Nanobody mutations at a tyrosine-rich site on a glutaredoxin

A loop tyrosine, flanked in sequence by two more, is the landmark of this site on a glutaredoxin from Eubacteriales. The binder is a 125-residue nanobody. All structures and outcomes here are computed, and no experiment supports any statement about binding.

Target sequence: MEIILFEYPGCPYCRQAERIIKQLKEEHPEYQNIEITVIDEVEHPEIADQYQYYYTPCFFKDRTKLYEADPSWSEGEVKEKLNRMFQELAK

Starting nanobody: EVQLVESGGGLVQPGGSLRLSCAASGFTLDIYPMAWFRQAPGKEREGVSGIDSRDGNTYYADSVKGRFTISSDNAKNTVYLQMNSLRPEDTAVYYCARPKRHVHDLLNPRYMSYWGKGTLVTVSS

This is the structural model for those sequences.
């Protein structure tokens, strides 16, 4: 099983999520073992084009979307949703 | 197949107006954003205006704010650029373009994947 994150360096929501994931892993030792493969969708469109998504960051497990960013979410909502994703992955 | 076809360019006097159209096929505008770019002779292609129908946002380069208006007619799958108060420095080939996915900067040509053929706008006395 592989967890893939689609993102790109200039994406503000991707930088926000990166900070929050660091916090979550510090707060939850059980998340430390979750390995995420980061794909830059701008540099690797041939990989990104195989998946169906619109906003970044976007997480998949195999071909199933786990999380897709929404510009309307507050930082607290982003953290809540990322935490739920990590809770499921840690089981 | 994604296709973008610009029209509406021409010769206009300073202070005049033109309306450009970009007819899109192979996708729907209610899903994907679109942007206008321009390239003057000897210059790099620059972002002019963008529209993202999914979130309702429009974007403008500082040099065109208040003079240009971007809009879409999703039923016709067409994006428009209304250009008012035109100046000689607006002379350029105008292109419409689309990225593959959402990007935070719709006016950056690096993020565009599909381009039209362009339409020439000349602003001259």
């Amino acid at each position: 099983m592989e967890i893939i994150l689609f993102e790109y360096p200039g994406c503000p929501y991707c930088r926000q999520a990166e900070r929050i994931i660091k916090q979550l892993k510090e707060e939850h030792p059980e998340y430390q073992n979750i390995e995420i493969t980061v794909i830059d969708e701008v540099e690797h469109p041939e990989i990104a084009d195989q998946y169906q998504y619109y906003y970044t960051p976007c997480f998949f497990k195999d071909r199933t979307k786990l999380y897709e960013a929404d510009p309307s979410w507050s930082e607290g909502e982003v953290k809540e949703k990322l935490n739920r994703m990590f809770q499921e992955l840690a089981k | 197949e994604v296709q973008l076809v610009e029209s509406g360019g021409g010769l206009v006097q300073p202070g005049g107006s033109l309306r450009l159209s970009c007819a899109a096929s192979g996708f729907t505008l209610d899903i994907y954003p679109m942007a206008w770019f321009r390239q003057a002779p000897g210059k790099e292609r620059e972002g002019v205006s963008g529209i993202d129908s999914r979130d309702g946002n429009t974007y403008y380069a500082d040099s065109v704010k208040g003079r240009f208006t971007i809009s879409s007619d999703n039923a016709k799958n067409t994006v428009y650029l209304q250009m008012n108060s035109l100046r000689p420095e607006d002379t350029a080939v105008y292109y419409c373009a689309r990225p593959k996915r959402h990007v935070h900067d719709l006016l950056n040509p690096r993020y565009m994947s599909y381009w039209g053929k362009g339409t020439l706008v000349t602003v001259s006395s």

Numbering is sequential along each chain, with no antibody scheme applied. In the starting model, binder P33 (CDR1), R54 (CDR2) and H102 (CDR3) meet that central tyrosine, target Y54. Elsewhere in CDR3, K100 and R101 pair with target D49, H104 lies by target G10 and P12, and Y111 rests on target Y8 and V42. Mutations always refer to the binder, and each round is compared with the parent, the best design so far.

In round 1, Y111M gives a far poorer predicted binder. The tyrosine lies against target Y8 and V42, whereas the methionine variant cannot be placed reliably on the target. A flexible chain may cover this hydrophobic patch less well than a rigid ring.

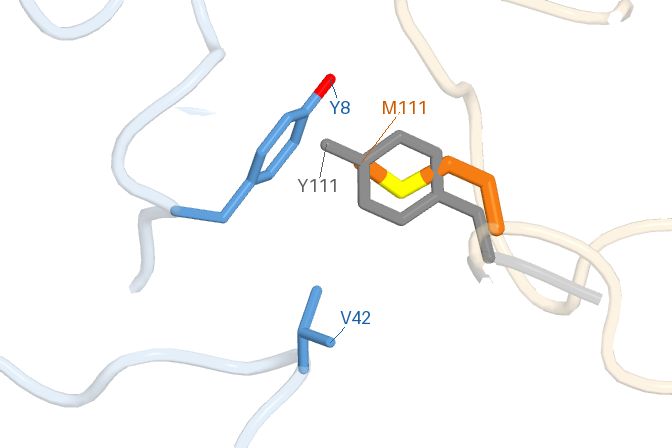
Y111M beside target Y8 and V42, with the old side chain in gray, the new one in orange and target residues in blue. The close-ups each come from a single predicted structure, whose polar contacts are dashed; only those that persist from model to model count as bonds in the text.

Round 2, R54K+K100Y+Y111K, is predicted to destabilize the complex severely, and no dependable binding mode emerges. Tyrosine cannot reproduce the salt bridge from K100 to target D49, lysine brings charge to the patch under Y111, and the contact of R54 with target Y54 and Y55 is also altered. Any of these could be responsible.

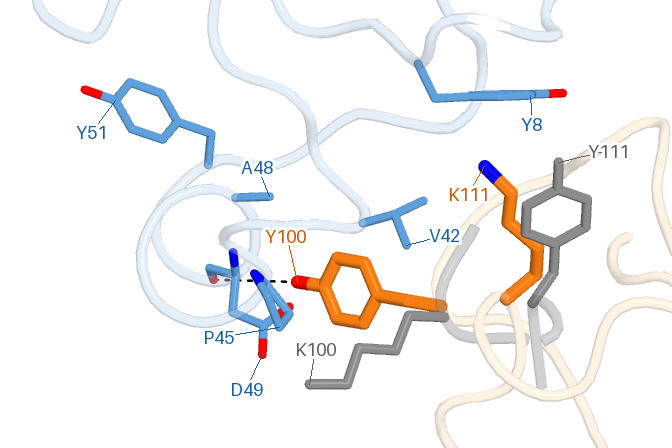
K100Y and Y111K with target Y8, V42 and D49.

R54M+R101Y+R110S, in round 3, is far inferior by the score, with the docking left uncertain. In the parent, R101 forms salt bridges with target E41 and D49 and a hydrogen bond with Y53. Losing its charge is a plausible cause, although the other two arginines disappear at the same time.

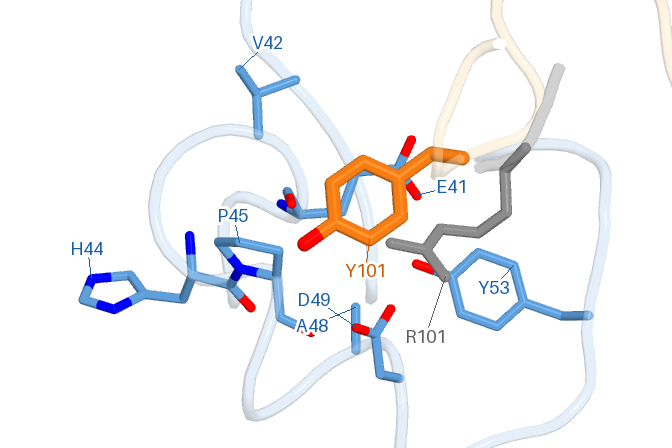
R101Y, laid onto the parent's pose, near target E41, D49 and Y53.

Round 4 combines H102Y+R110E+M112Y and yields a poorer predicted binder. The new Y102 keeps the backbone hydrogen bond to target Y54 and the packing against Y54 and Y55, while positions 110 and 112 stay peripheral. However, binder P33 and R54 lose contact with target Y54, and R54 now reaches P71. The larger ring may displace its neighbors, but its effect is not isolated.

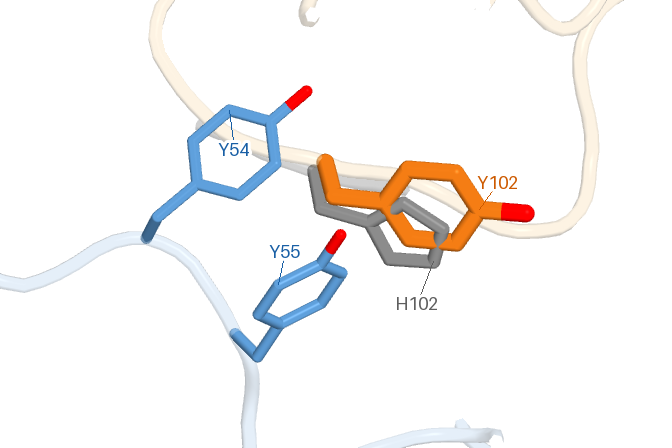
H102Y against target Y54 and Y55.

In round 5, D55L in CDR2 is predicted to stabilize the complex, and the variant becomes the parent. The aspartate has no persistent partner, while the leucine grazes target Y55 and P71. Binder R110 also settles against target V42, and P33 leaves target Y54. The new contacts are light, so the benefit may come partly from removing a charge beside a nonpolar surface.

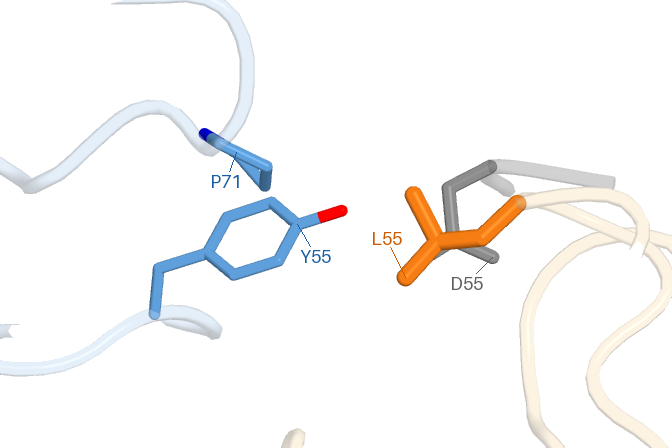
D55L near target Y55 and P71.

With R54F+R110Y+Y111Q, round 6 produces a much poorer predicted binder that has no convincing placement. The parent uses R54 against target Y54 and Y55, R110 against V42, and Y111 against Y8 and V42. Polar glutamine seems ill suited to the last of these, but the mutations cannot be judged separately.

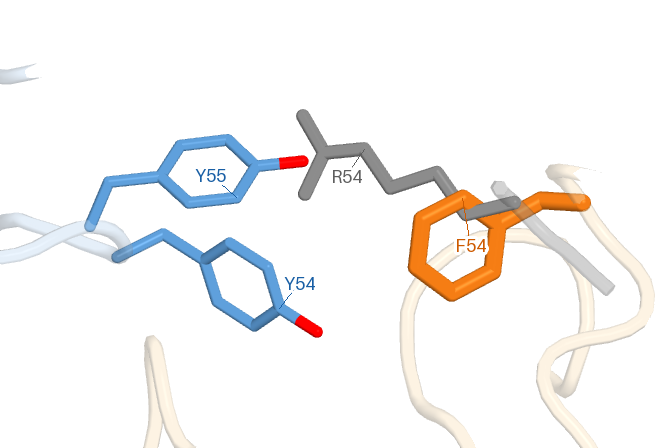
R54F, overlaid on the parent's pose, beside target Y54 and Y55.

Round 7 tests H102Y alone, and it is inferior by the score. The tyrosine retains the histidine's contacts with target Y54 and Y55 and adds Y13, while binder R110 loses its packing against V42. These changes do not clearly explain the decline, but they show that an added contact need not improve a design.

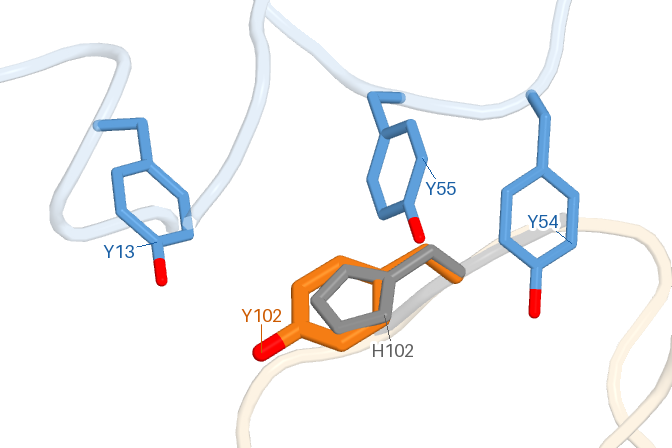
H102Y among target Y13, Y54 and Y55.

R101H, in round 8, is predicted to destabilize the complex greatly, leaving its geometry unresolved. Histidine is shorter than arginine and mostly neutral, so it probably cannot sustain the salt bridges to target E41 and D49.

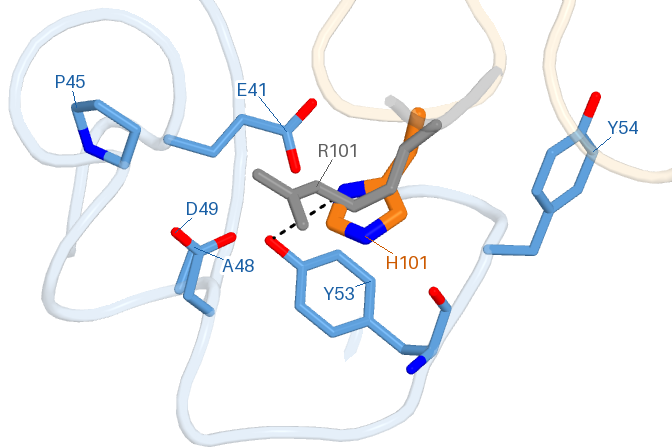
R101H near target E41, D49, Y53 and Y54.

Round 9, K100R+H104I+R110E, ranks far below the parent by the score. R100 keeps the salt bridge to target D49 and adds P45, while E110 only brushes V42. I104 preserves the backbone hydrogen bond to target Y8 and the contact with P12, but loses the histidine's side-chain hydrogen bonds to Y8 and the G10 backbone. That loss is the likeliest cause, though not an isolated one.

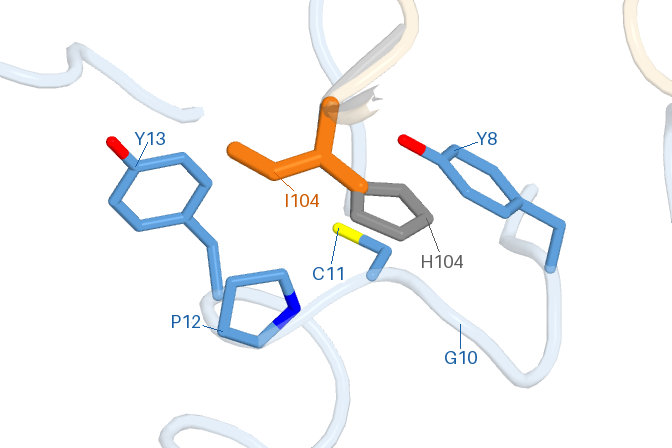
H104I beside target Y8, G10 and P12.

In round 10, R101N makes a poorer predicted binder. Asparagine still lies against target Y53 and Y54 but forms neither the salt bridges nor the hydrogen bond to Y53. Binder I31 and Y32 release target Y54 as P33 and D52 engage it, and K100 reaches target E41. This rearrangement apparently cannot replace the long, charged side chain.

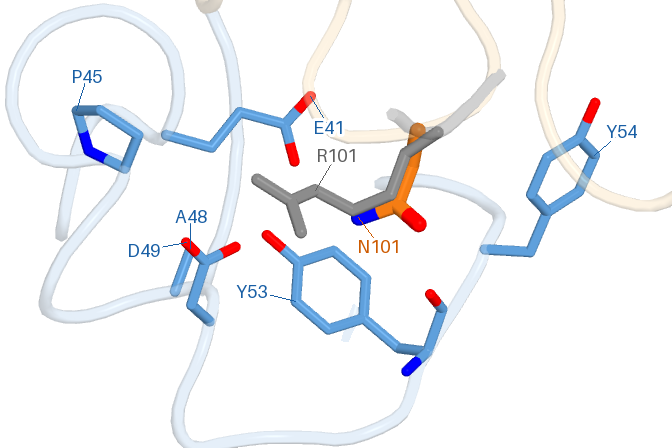
R101N with target E41, D49, Y53 and Y54.

Round 11 introduces H104L, which is predicted to destabilize the complex sharply. Leucine touches target P12 and Y13 and keeps the backbone bond to Y8, but the side-chain hydrogen bonds to Y8 and G10 vanish. With only one mutation involved, this suggests that hydrophobic contact alone is insufficient here.

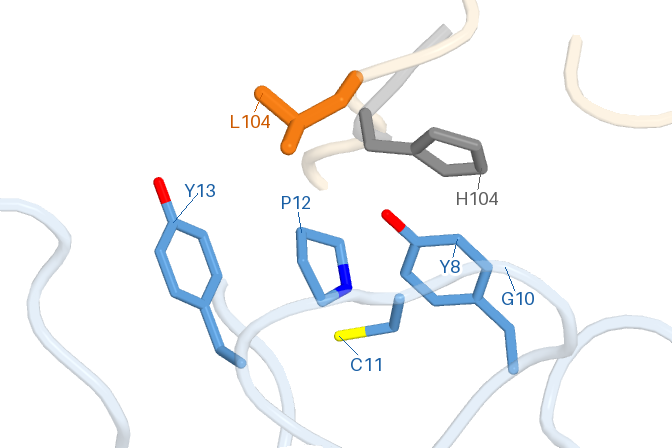
H104L beside target Y8, G10, P12 and Y13.

K100R+H104W+Y111V, in round 12, is a better predicted binder and is carried forward as the parent. The tryptophan spreads across target Y8, C11, P12, Y13, Y55 and P71, keeps the backbone bond to Y8, and hydrogen-bonds to T56, including its backbone. R100 holds target D49 and adds P45, while V111 still covers Y8 and V42, so a ring is not essential there in this setting. Binder R101 loses its hydrogen bond to target Y53 but packs against E41 and A48. The indole, both broad and able to donate a hydrogen bond, is the most conspicuous change, although the gain belongs to the set.

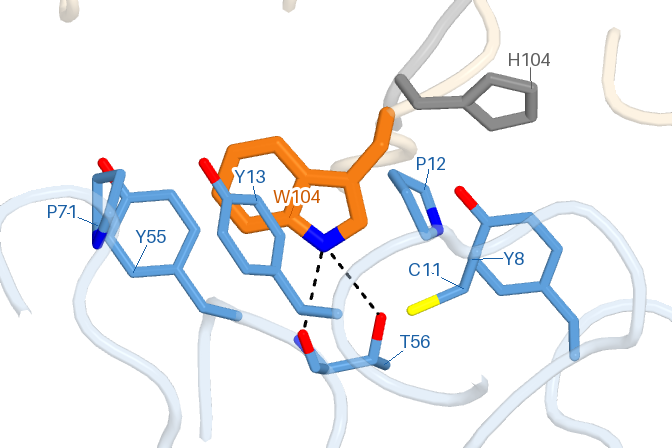
H104W among target Y8, C11, P12, Y13, Y55, T56 and P71.

Round 13, M34D+H102Y+V103H, is far inferior by the score and gives no trustworthy pose. H102Y repeats an unfavorable substitution, and V103H puts a polar ring where valine meets target Y8. M34 in CDR1 has no lasting target contact, but it usually points into the nanobody core, where aspartate could disturb the fold.

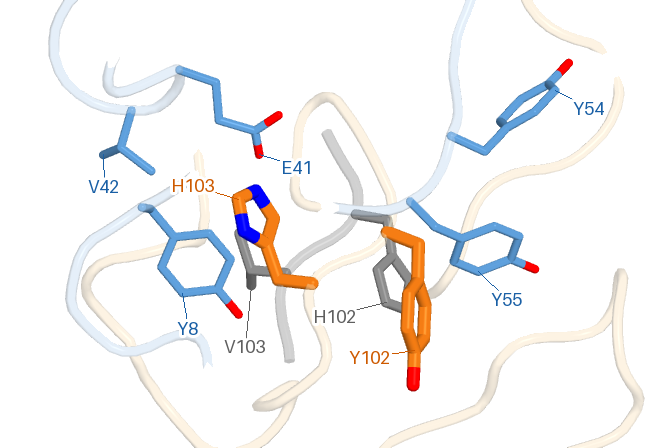
H102Y and V103H near target Y8, Y54 and Y55.

In round 14, R54L+R101T+D105E is predicted to destabilize the complex heavily, and the nanobody's position becomes uncertain. Threonine cannot supply the salt bridge from R101 to target D49. The contact of R54 with target Y54 is changed too, as is D105, which hydrogen-bonds to target Y8 and lies against G10, so the cause remains open.

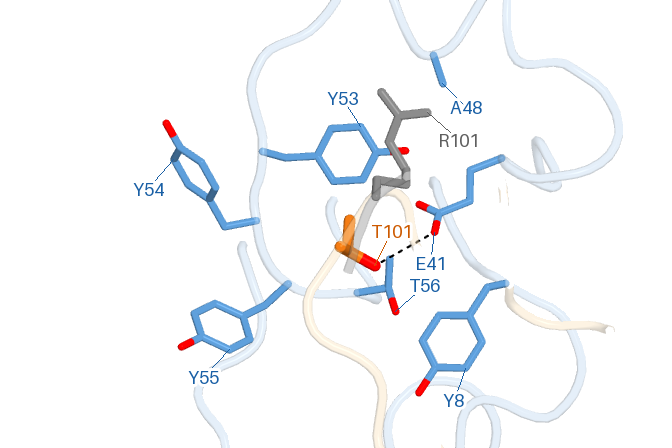
R101T near target E41, A48 and Y53.

R110E alone, in round 15, is about level by the score, and the parent is retained. Arginine and glutamate both merely skim target V42. Tolerance of a charge reversal suggests that this position contributes little in this parent.

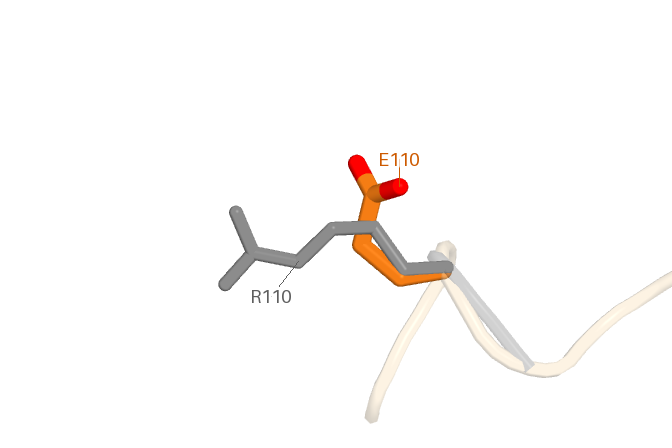
R110E, with no target residue close enough to be drawn.

Round 16 brings R100W+W104M+D105L, a much poorer predicted binder with no well-defined complex. The new side chains cannot reproduce the salt bridge to target D49, the indole's fit near T56 or the aspartate's hydrogen bond to Y8. Trading these polar interactions for hydrophobic groups probably accounts for the drop, in unknown shares.

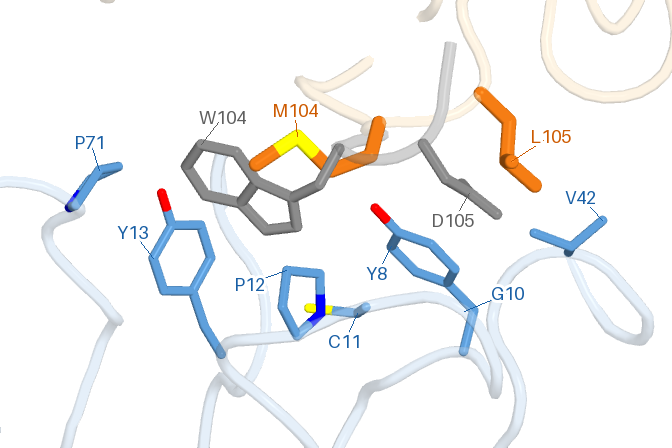
W104M and D105L near target Y8, G10, P12 and Y13.

In round 17, W104N is far inferior by the score. Asparagine keeps only the backbone bond to target Y8 and the contact with P12, giving up T56 and the rest of the tryptophan's footprint. Binder D105 also loses its hydrogen bond to target Y8. Polarity without a broad ring appears insufficient, and this single mutation supports a major role for the tryptophan.

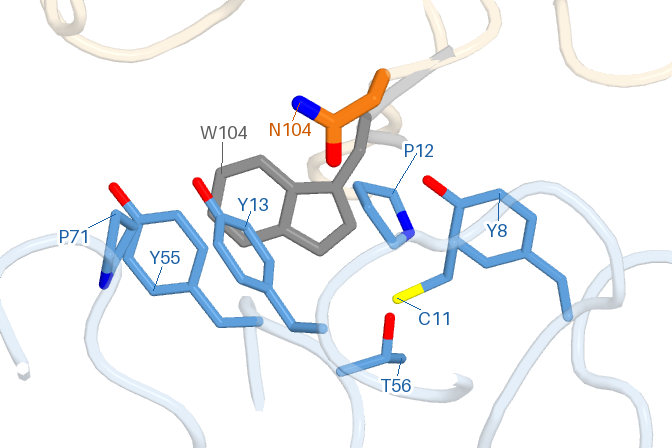
W104N among target Y8, P12, Y55, T56 and P71.

The best design overall is the round 12 variant, which carries D55L+K100R+H104W+Y111V. It is a far better predicted binder than the starting nanobody, although its interface is modelled with only moderate confidence.

Final nanobody: EVQLVESGGGLVQPGGSLRLSCAASGFTLDIYPMAWFRQAPGKEREGVSGIDSRLGNTYYADSVKGRFTISSDNAKNTVYLQMNSLRPEDTAVYYCARPRRHVWDLLNPRVMSYWGKGTLVTVSS

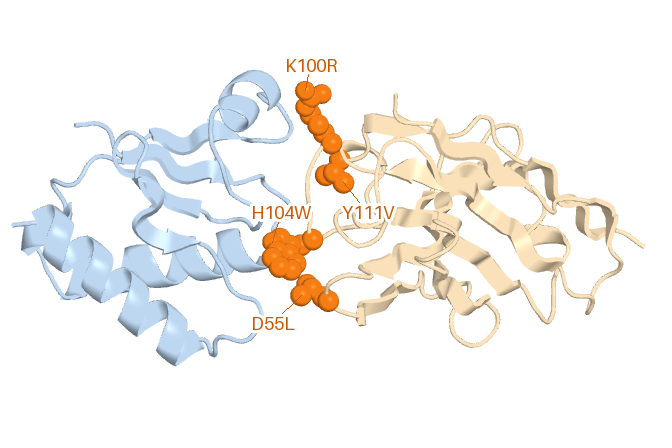
The whole final complex, with the target in pale blue, the binder in pale orange and side chains that differ from the start as orange spheres.

The predictions favor an interface carried mainly by CDR3. Binder position 104 does best with a broad ring that can donate a hydrogen bond, with tryptophan reaching from target Y8 and P12 to T56 and P71. Position 101 calls for arginine toward target D49 and E41, supported by a positive residue at 100. Histidine is preferred to tyrosine at 102, against target Y54 and Y55, and leucine to aspartate at binder position 55, near target P71. At 111, tyrosine or, in the final combination, valine covers target Y8 and V42. Binder R54, V103 and D105 make contacts worth preserving, though none is tested alone, while 110 tolerates either charge. The predictions argue against aliphatic or small polar residues at 104, loss of arginine at 101, and methionine or, less certainly, lysine and glutamine at 111.